# Reshaping a minibinder's interface with a bacterial HD domain protein

Target, a bacterial HD domain-containing protein: MNIITDAMDFATQAHRGQKRKYTGEPYIVHPFAVAGLVRSVVEAEEAIAAAFLHDTVEDCGVPFIVLADRFGRFVADLVEMLTDPSRPEDGNRAMRKRIDLGHTTQACPVAKTIKLADLIDNTKSIVAFDPKFAAVYLEEKRRLLEVLREGDAGLWAIAKELAA

Starting minibinder, 83 residues: MSLIEKAIAEYEEKYGKVEVLDIKIIYEDEELGRKLVVVKVRDEKGNIYRLASLQDKILGHLTYTFILDDEKKELVDVIYKKE

Modelled complex:
């Protein structure tokens, strides 16, 4: 089986019944959008598979070993680089975002490209979401962009424009 | 033109005419400008494909159509279109 087809079907099943908190859309719409953006700039099948799978650990409780056994070590490593490590007990929002930023800083260029696609898809509703929190949210995204420069330059430019 | 019609037209432009066997609308939200549909088609040789198409209007009306051969379990192509 092609790993992209398998990853797409796996993510669809893992996110079954889940909805995005702020939009109400089925969660699977987000992995599709991220995978499409990644495919536009990357040919490597593992990168596209990881884009489909990038939230399955965080949001569905899929263990990394399951991803490694099914999709291989590189896909699982990419998803690990894309999975925020902080926990609620690590501190307030600012502290958790700092921990997560450090983790993303260490990611490989391919993972950073996927993270850029993720950022692009997540940013589009910021103004509509809550104007009072938009400034704080956009500032967090601007800081994230500074550690993602090793990712795809085209996606980086798009993400920077959206965070301006 | 609907996302369903666009997905079929994009496939036909590149690969030839198809018969539509089934249509599933996974998601459609006019407020967010997002749609995800799956169209099952059959080509003139009898091959059956799924066209999984996502439209995202916020990023300049990007459309991604994944072309899947479920019998061979292959991703045939991904077609991108910006409007």
């Amino acid at each position: 089986m092609n790993i992209i087809t398998d990853a797409m079907d796996f993510a669809t099943q893992a996110h079954r019944g889940q909805k995005r908190k702020y939009t109400g859309e089925p969660y699977i719409v987000h992995p599709f959008a991220v995978a499409g953006l990644v495919r536009s700039v990357v040919e490597a099948e593992e990168a596209i598979a990881a884009a489909f799978l990038h939230d399955t650990v965080e949001d569905c409780g899929v263990p990394f070993i399951v991803l490694a056994d099914r999709f291989g070590r590189f896909v699982a490593d990419l998803v690990e680089m894309l999975t925020d490590p902080s926990r609620p007990e690590d501190g307030n929002r600012a502290m958790r975002k700092r921990i997560d930023l450090g983790h993303t800083t260490q990611a490989c260029p391919v993972a950073k490209t996927i993270k850029l696609a993720d950022l692009i898809d997540n940013t589009k509703s910021i103004v509509a979401f809550d104007p009072k929190f938009a400034a704080v949210y956009l500032e967090e995204k601007r800081r994230l962009l500074e550690v993602l420069r090793e990712g795809d330059a085209g996606l980086w430019a798009i993400a920077k424009e959206l965070a301006a | 033109m609907s996302l369903i019609e666009k997905a079929i037209a994009e496939y036909e432009e590149k690969y030839g005419k198809v018969e539509v066997l089934d249509i599933k609308i996974i998601y459609e939200d006019e407020e967010l400008g997002r749609k995800l549909v799956v169209v099952k088609v059959r080509d003139e040789k009898g091959n059956i494909y799924r066209l999984a198409s996502l439209q995202d209007k916020i990023l300049g009306h990007l459309t991604y159509t994944f072309i899947l051969d479920d019998e061979k379990k292959e991703l045939v192509d991904v077609i991108y279109k910006k409007e």

The site is mostly helical. Target M8, F32, A35, G36, L37 and F52 form a nonpolar surface, bordered by charged residues including D9, E25, D121 and K124. The binder meets it with β-strands and their connecting loops. Every structure and every verdict on binding here comes from computation, not measurement.

Each variant is compared with the baseline, the best design up to that point.

## The sheet and the nonpolar surface

With A52→R and Y64→M together, predicted affinity falls sharply. In the baseline, binder A52 on strand 3 grazes target F32, and Y64 on strand 4 lies against target G36 and L37. The variant has no reliable pose. A bulky charge beside F32 or the missing ring could be responsible.

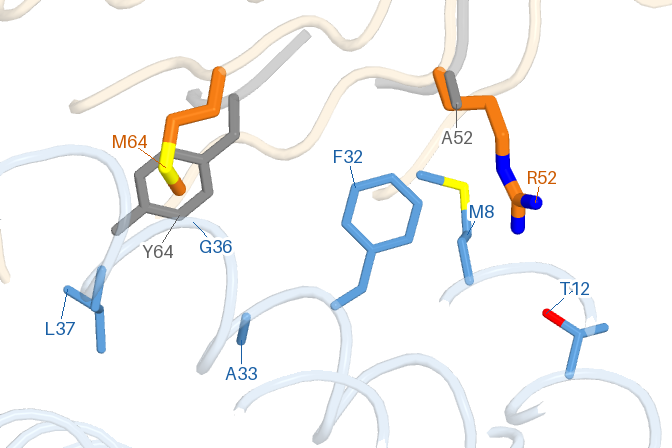
A52→R and Y64→M near target F32, G36 and L37, with old side chains gray, new ones orange and target residues blue. These views use one predicted model apiece and draw its polar contacts as dashes; a bond that most other predictions lack is treated as absent in the text.

H61→Y, on strand 4, raises predicted affinity and becomes the baseline. Neither ring makes a consistent target contact, so the effect may be indirect. Binder L32 and K57 gain hydrogen bonds involving the backbone with target K124, while I58 moves from that lysine to target L37, replacing binder L59.

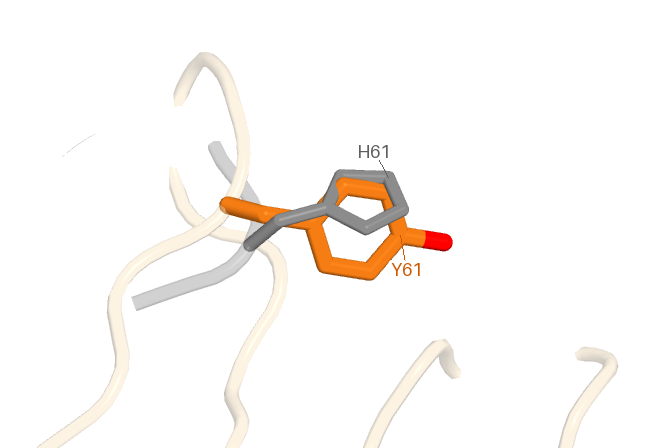
H61→Y, with no target residue near enough to draw.

F66→H is expected to give a much weaker binder. The phenylalanine, on strand 4, nestles among target F32, A35, G36 and F52; with histidine, the complex cannot be placed with confidence. A smaller, polar ring probably suits this greasy pocket poorly.

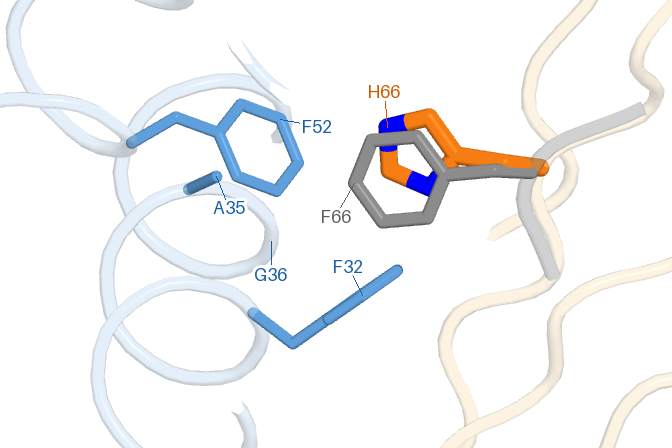
F66→H, overlaid on the earlier pose, with target F32, A35, G36 and F52.

Pairing V39→I with R50→N leaves predicted affinity essentially unchanged, so the baseline stays. Binder position 39, on strand 2, has no lasting target contact in either form. On strand 3, asparagine gives up R50's salt bridge to target D9, suggesting that this bridge is dispensable here.

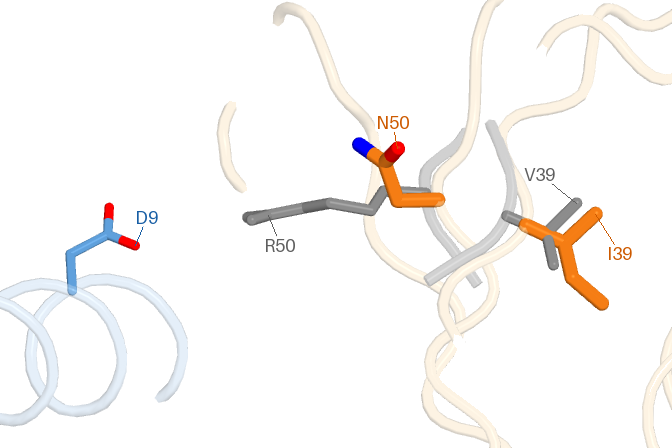
R50→N and V39→I, with target D9.

The modelled interaction gets far weaker with R34→I and F66→H, and no dependable pose emerges. Binder R34, on strand 2, forms salt bridges with target E25 and D121 that isoleucine cannot make. However, F66→H is already very damaging alone, so this variant says little about position 34.

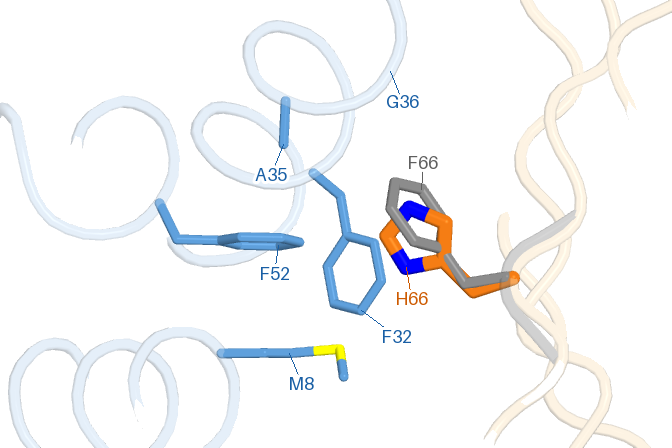
F66→H, overlaid on the earlier pose, among target M8, F32, A35, G36 and F52.

A52→K lowers predicted affinity. Lysine keeps the alanine's contact with target F32 and reaches M8, but binder R50 loses target D9 and binder Y64 loses target L37. As with the earlier arginine, a long, charged side chain may be hard to accommodate beside these nonpolar residues.

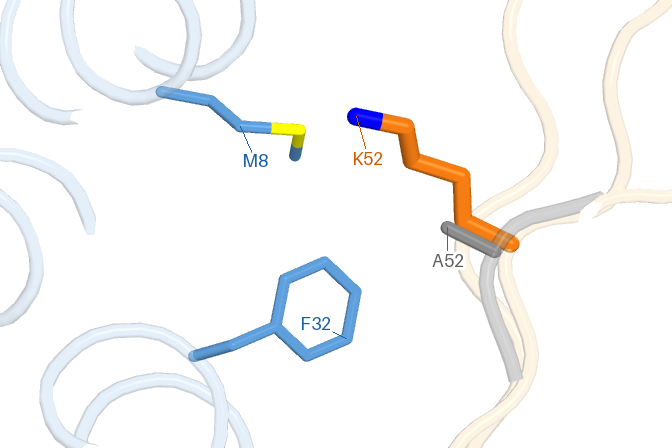
A52→K beside target M8 and F32.

## The loop at position 32 and the neighboring strands

Predicted affinity rises with L32→Q and L62→I, and both are carried forward. In its loop, binder L32 touches target T23 and F129 and has a backbone hydrogen bond with K124; glutamine retains only the F129 contact. Position 62, on strand 4, just brushes target L37 before and after. These contacts do not explain the gain, and neither mutation can be credited alone.

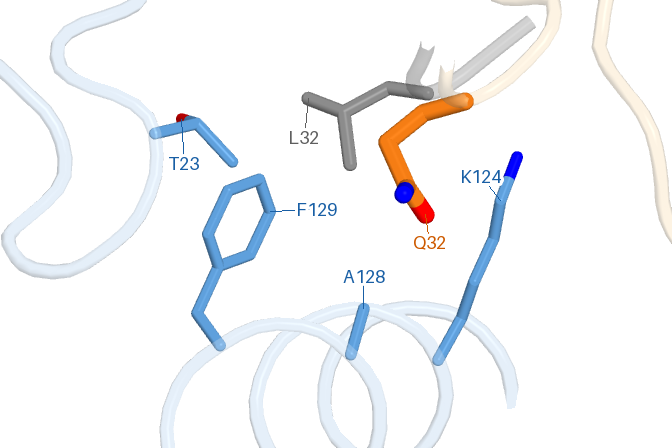
L32→Q near target T23, K124, A128 and F129.

Y64→F makes the modelled interaction weaker. Without its hydroxyl, the ring stays on target G36 but leaves L37. Binder I58 also loses target L37, and binder K57 its hydrogen bond to target K124. Tyrosine may help seat this region, although no hydrogen bond from its hydroxyl is evident.

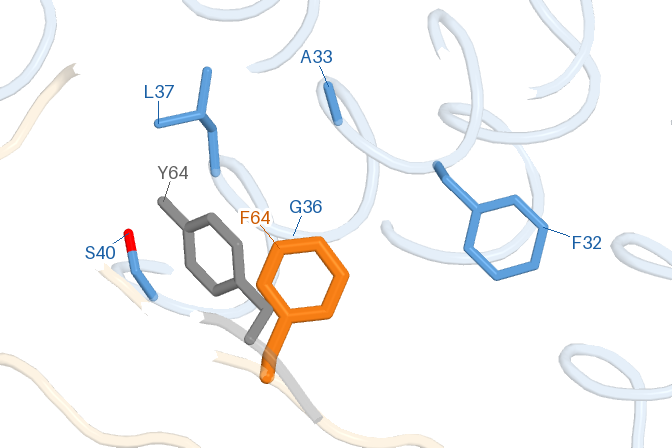
Y64→F near target A33, G36, L37 and S40.

Predicted affinity holds about level with L36→M and F66→Y, and neither is adopted. On strand 2, methionine covers target V29 and F32 as leucine does. Tyrosine remains against target M8, F32 and F52, giving up its packing on A35 and G36 but hydrogen bonding to the G36 backbone. Both substitutions preserve a sizeable nonpolar surface, which may explain the tolerance.

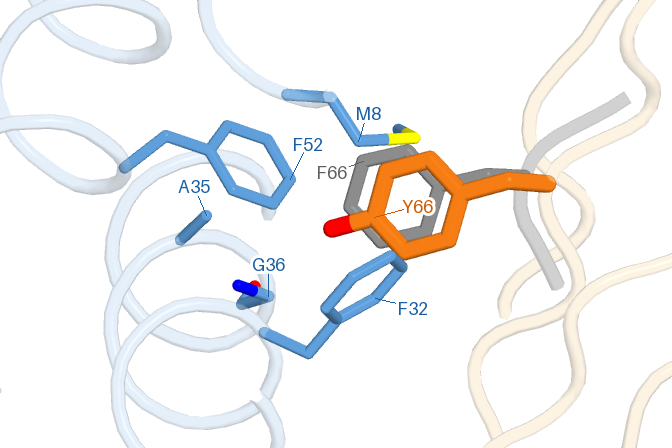
F66→Y among target M8, F32, A35, G36 and F52.

## The charged border and the target's N-terminus

With R34→K, predicted affinity is much lower. Lysine still forms salt bridges with target E25 and D121, still sits near the like charges of target R20 and K124, and even adds a contact with V29. The contacts alone do not account for the drop. Arginine's broad guanidinium group may span the acidic residues better than lysine's compact amine.

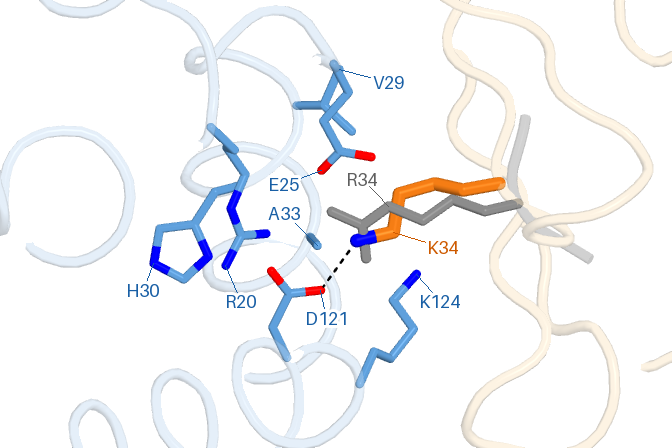
R34→K near target R20, E25, V29, D121 and K124.

L68→M with L75→R makes little difference to predicted affinity, and the baseline is retained. At strand 4 position 68, methionine keeps target M8 and adds T5. In the following loop, arginine abandons L75's contact with target I4, which binder V76 picks up. This edge appears able to rearrange.

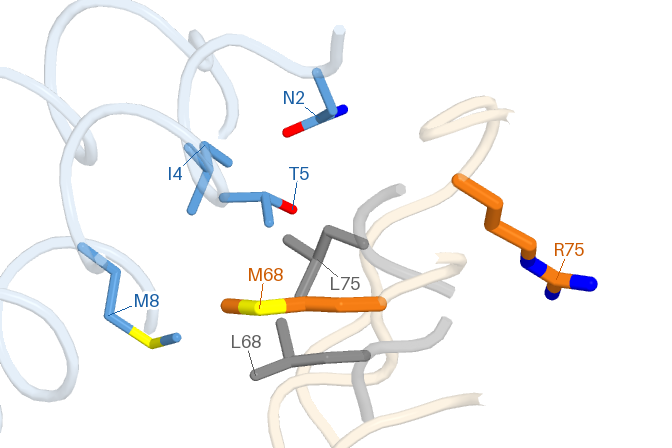
L68→M and L75→R near target N2, I4, T5 and M8.

Combining L36→T and K73→V is expected to produce a far weaker binder, and its pose is uncertain. Threonine is shorter and more polar than the leucine covering target V29 and F32. Binder K73, in a loop, rests on target M1 and forms a backbone-to-backbone hydrogen bond with N2, an arrangement that β-branched valine might disturb. Their effects cannot be separated.

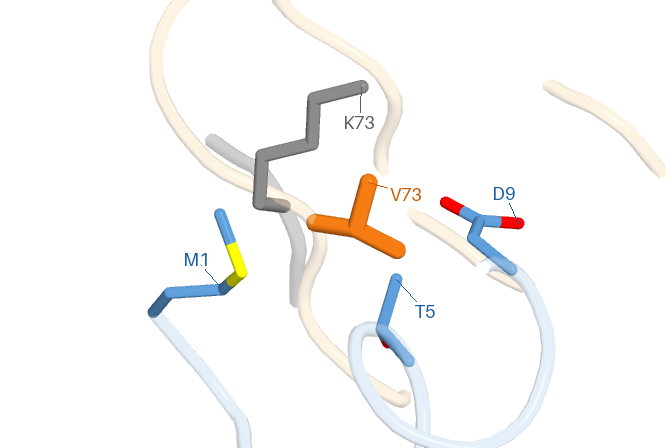
K73→V, overlaid on the earlier pose, near target M1, T5 and D9.

For Q32→R with D70→N, predicted affinity falls. Arginine keeps the glutamine's contact with target F129, reaches T23 and adds a salt bridge to E25. Binder loop position 70 stays out of regular contact. The arginine might compete with binder R34 for target E25, though D70→N could also contribute. Extra contacts do not guarantee a better prediction.

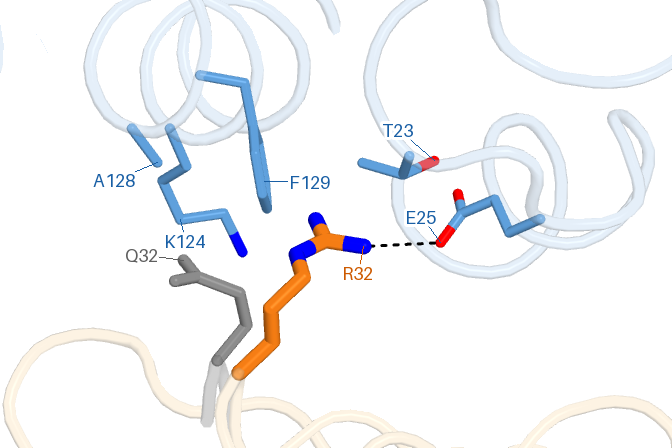
Q32→R near target T23, E25, K124 and F129.

## Along strand 4

T65→F brings a large rise in predicted affinity and becomes the baseline. Threonine has no persistent target contact, whereas phenylalanine settles against target M8, F32, A35 and F52, the pocket previously held by binder F66.

The neighbors change roles too. Binder T63 now lies on target G36, I67 on target T5 and M8, and Y61 on target L37, while binder Y64, F66 and L68 drop out of the interface. Adjacent side chains in a strand point opposite ways, so this suggests that strand 4 has shifted register by one residue. The gain may come from this whole rearrangement.

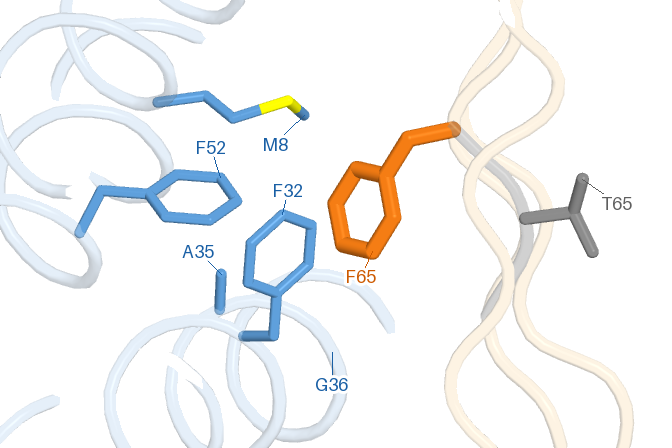
T65→F with target M8, F32, A35, G36 and F52, the old binder overlaid on the new pose.

R50→Q and Y61→R together make the modelled interaction much weaker, so both are discarded. Glutamine loses the salt bridge to target D9, as does binder K73. Arginine at 61 still touches target L37 and adds a hydrogen bond to S40, but binder F65 loses target A35 and binder I67 loses target T5. The earlier tolerance of R50→N casts suspicion on Y61→R, yet the interface has since changed, and neither mutation is tested alone.

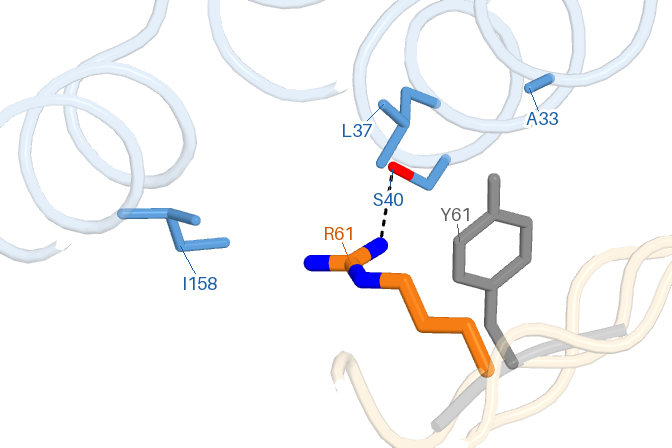
Y61→R near target A33, L37, S40 and I158.

## What the target asks of a binder

The best design carries L32→Q, H61→Y, L62→I and T65→F. Its modelled interface is confident, and its predicted affinity is far higher than at the start.

Final sequence: MSLIEKAIAEYEEKYGKVEVLDIKIIYEDEEQGRKLVVVKVRDEKGNIYRLASLQDKILGYITYFFILDDEKKELVDVIYKKE

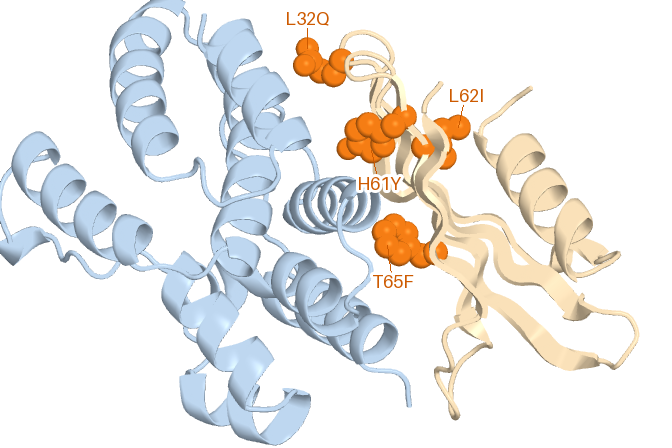
The final complex, with the target pale blue, the binder pale orange and side chains that differ from the start as orange spheres.

Above all, the predictions favor a large aromatic ring in the pocket formed by target M8, F32, A35 and F52, best supplied by binder F65. Around it, binder L36, L54 and I67 provide nonpolar packing, and Y61 lies against target L37. Tyrosine is preferred to phenylalanine at binder position 64 in the earlier arrangement, a lesson that may not survive the strand's apparent shift.

At the charged border, the predictions favor arginine at binder position 34, bridging target E25 and D121. Binder Q32 and I62 are supported only as a pair. Binder R50 and K73 both pair with target D9 in the final design, though neither bridge is shown to be essential.

The predictions argue against histidine in the aromatic pocket, long positive side chains at binder position 52, lysine at 34, and trusting an added salt bridge or hydrogen bond without checking the packing around it.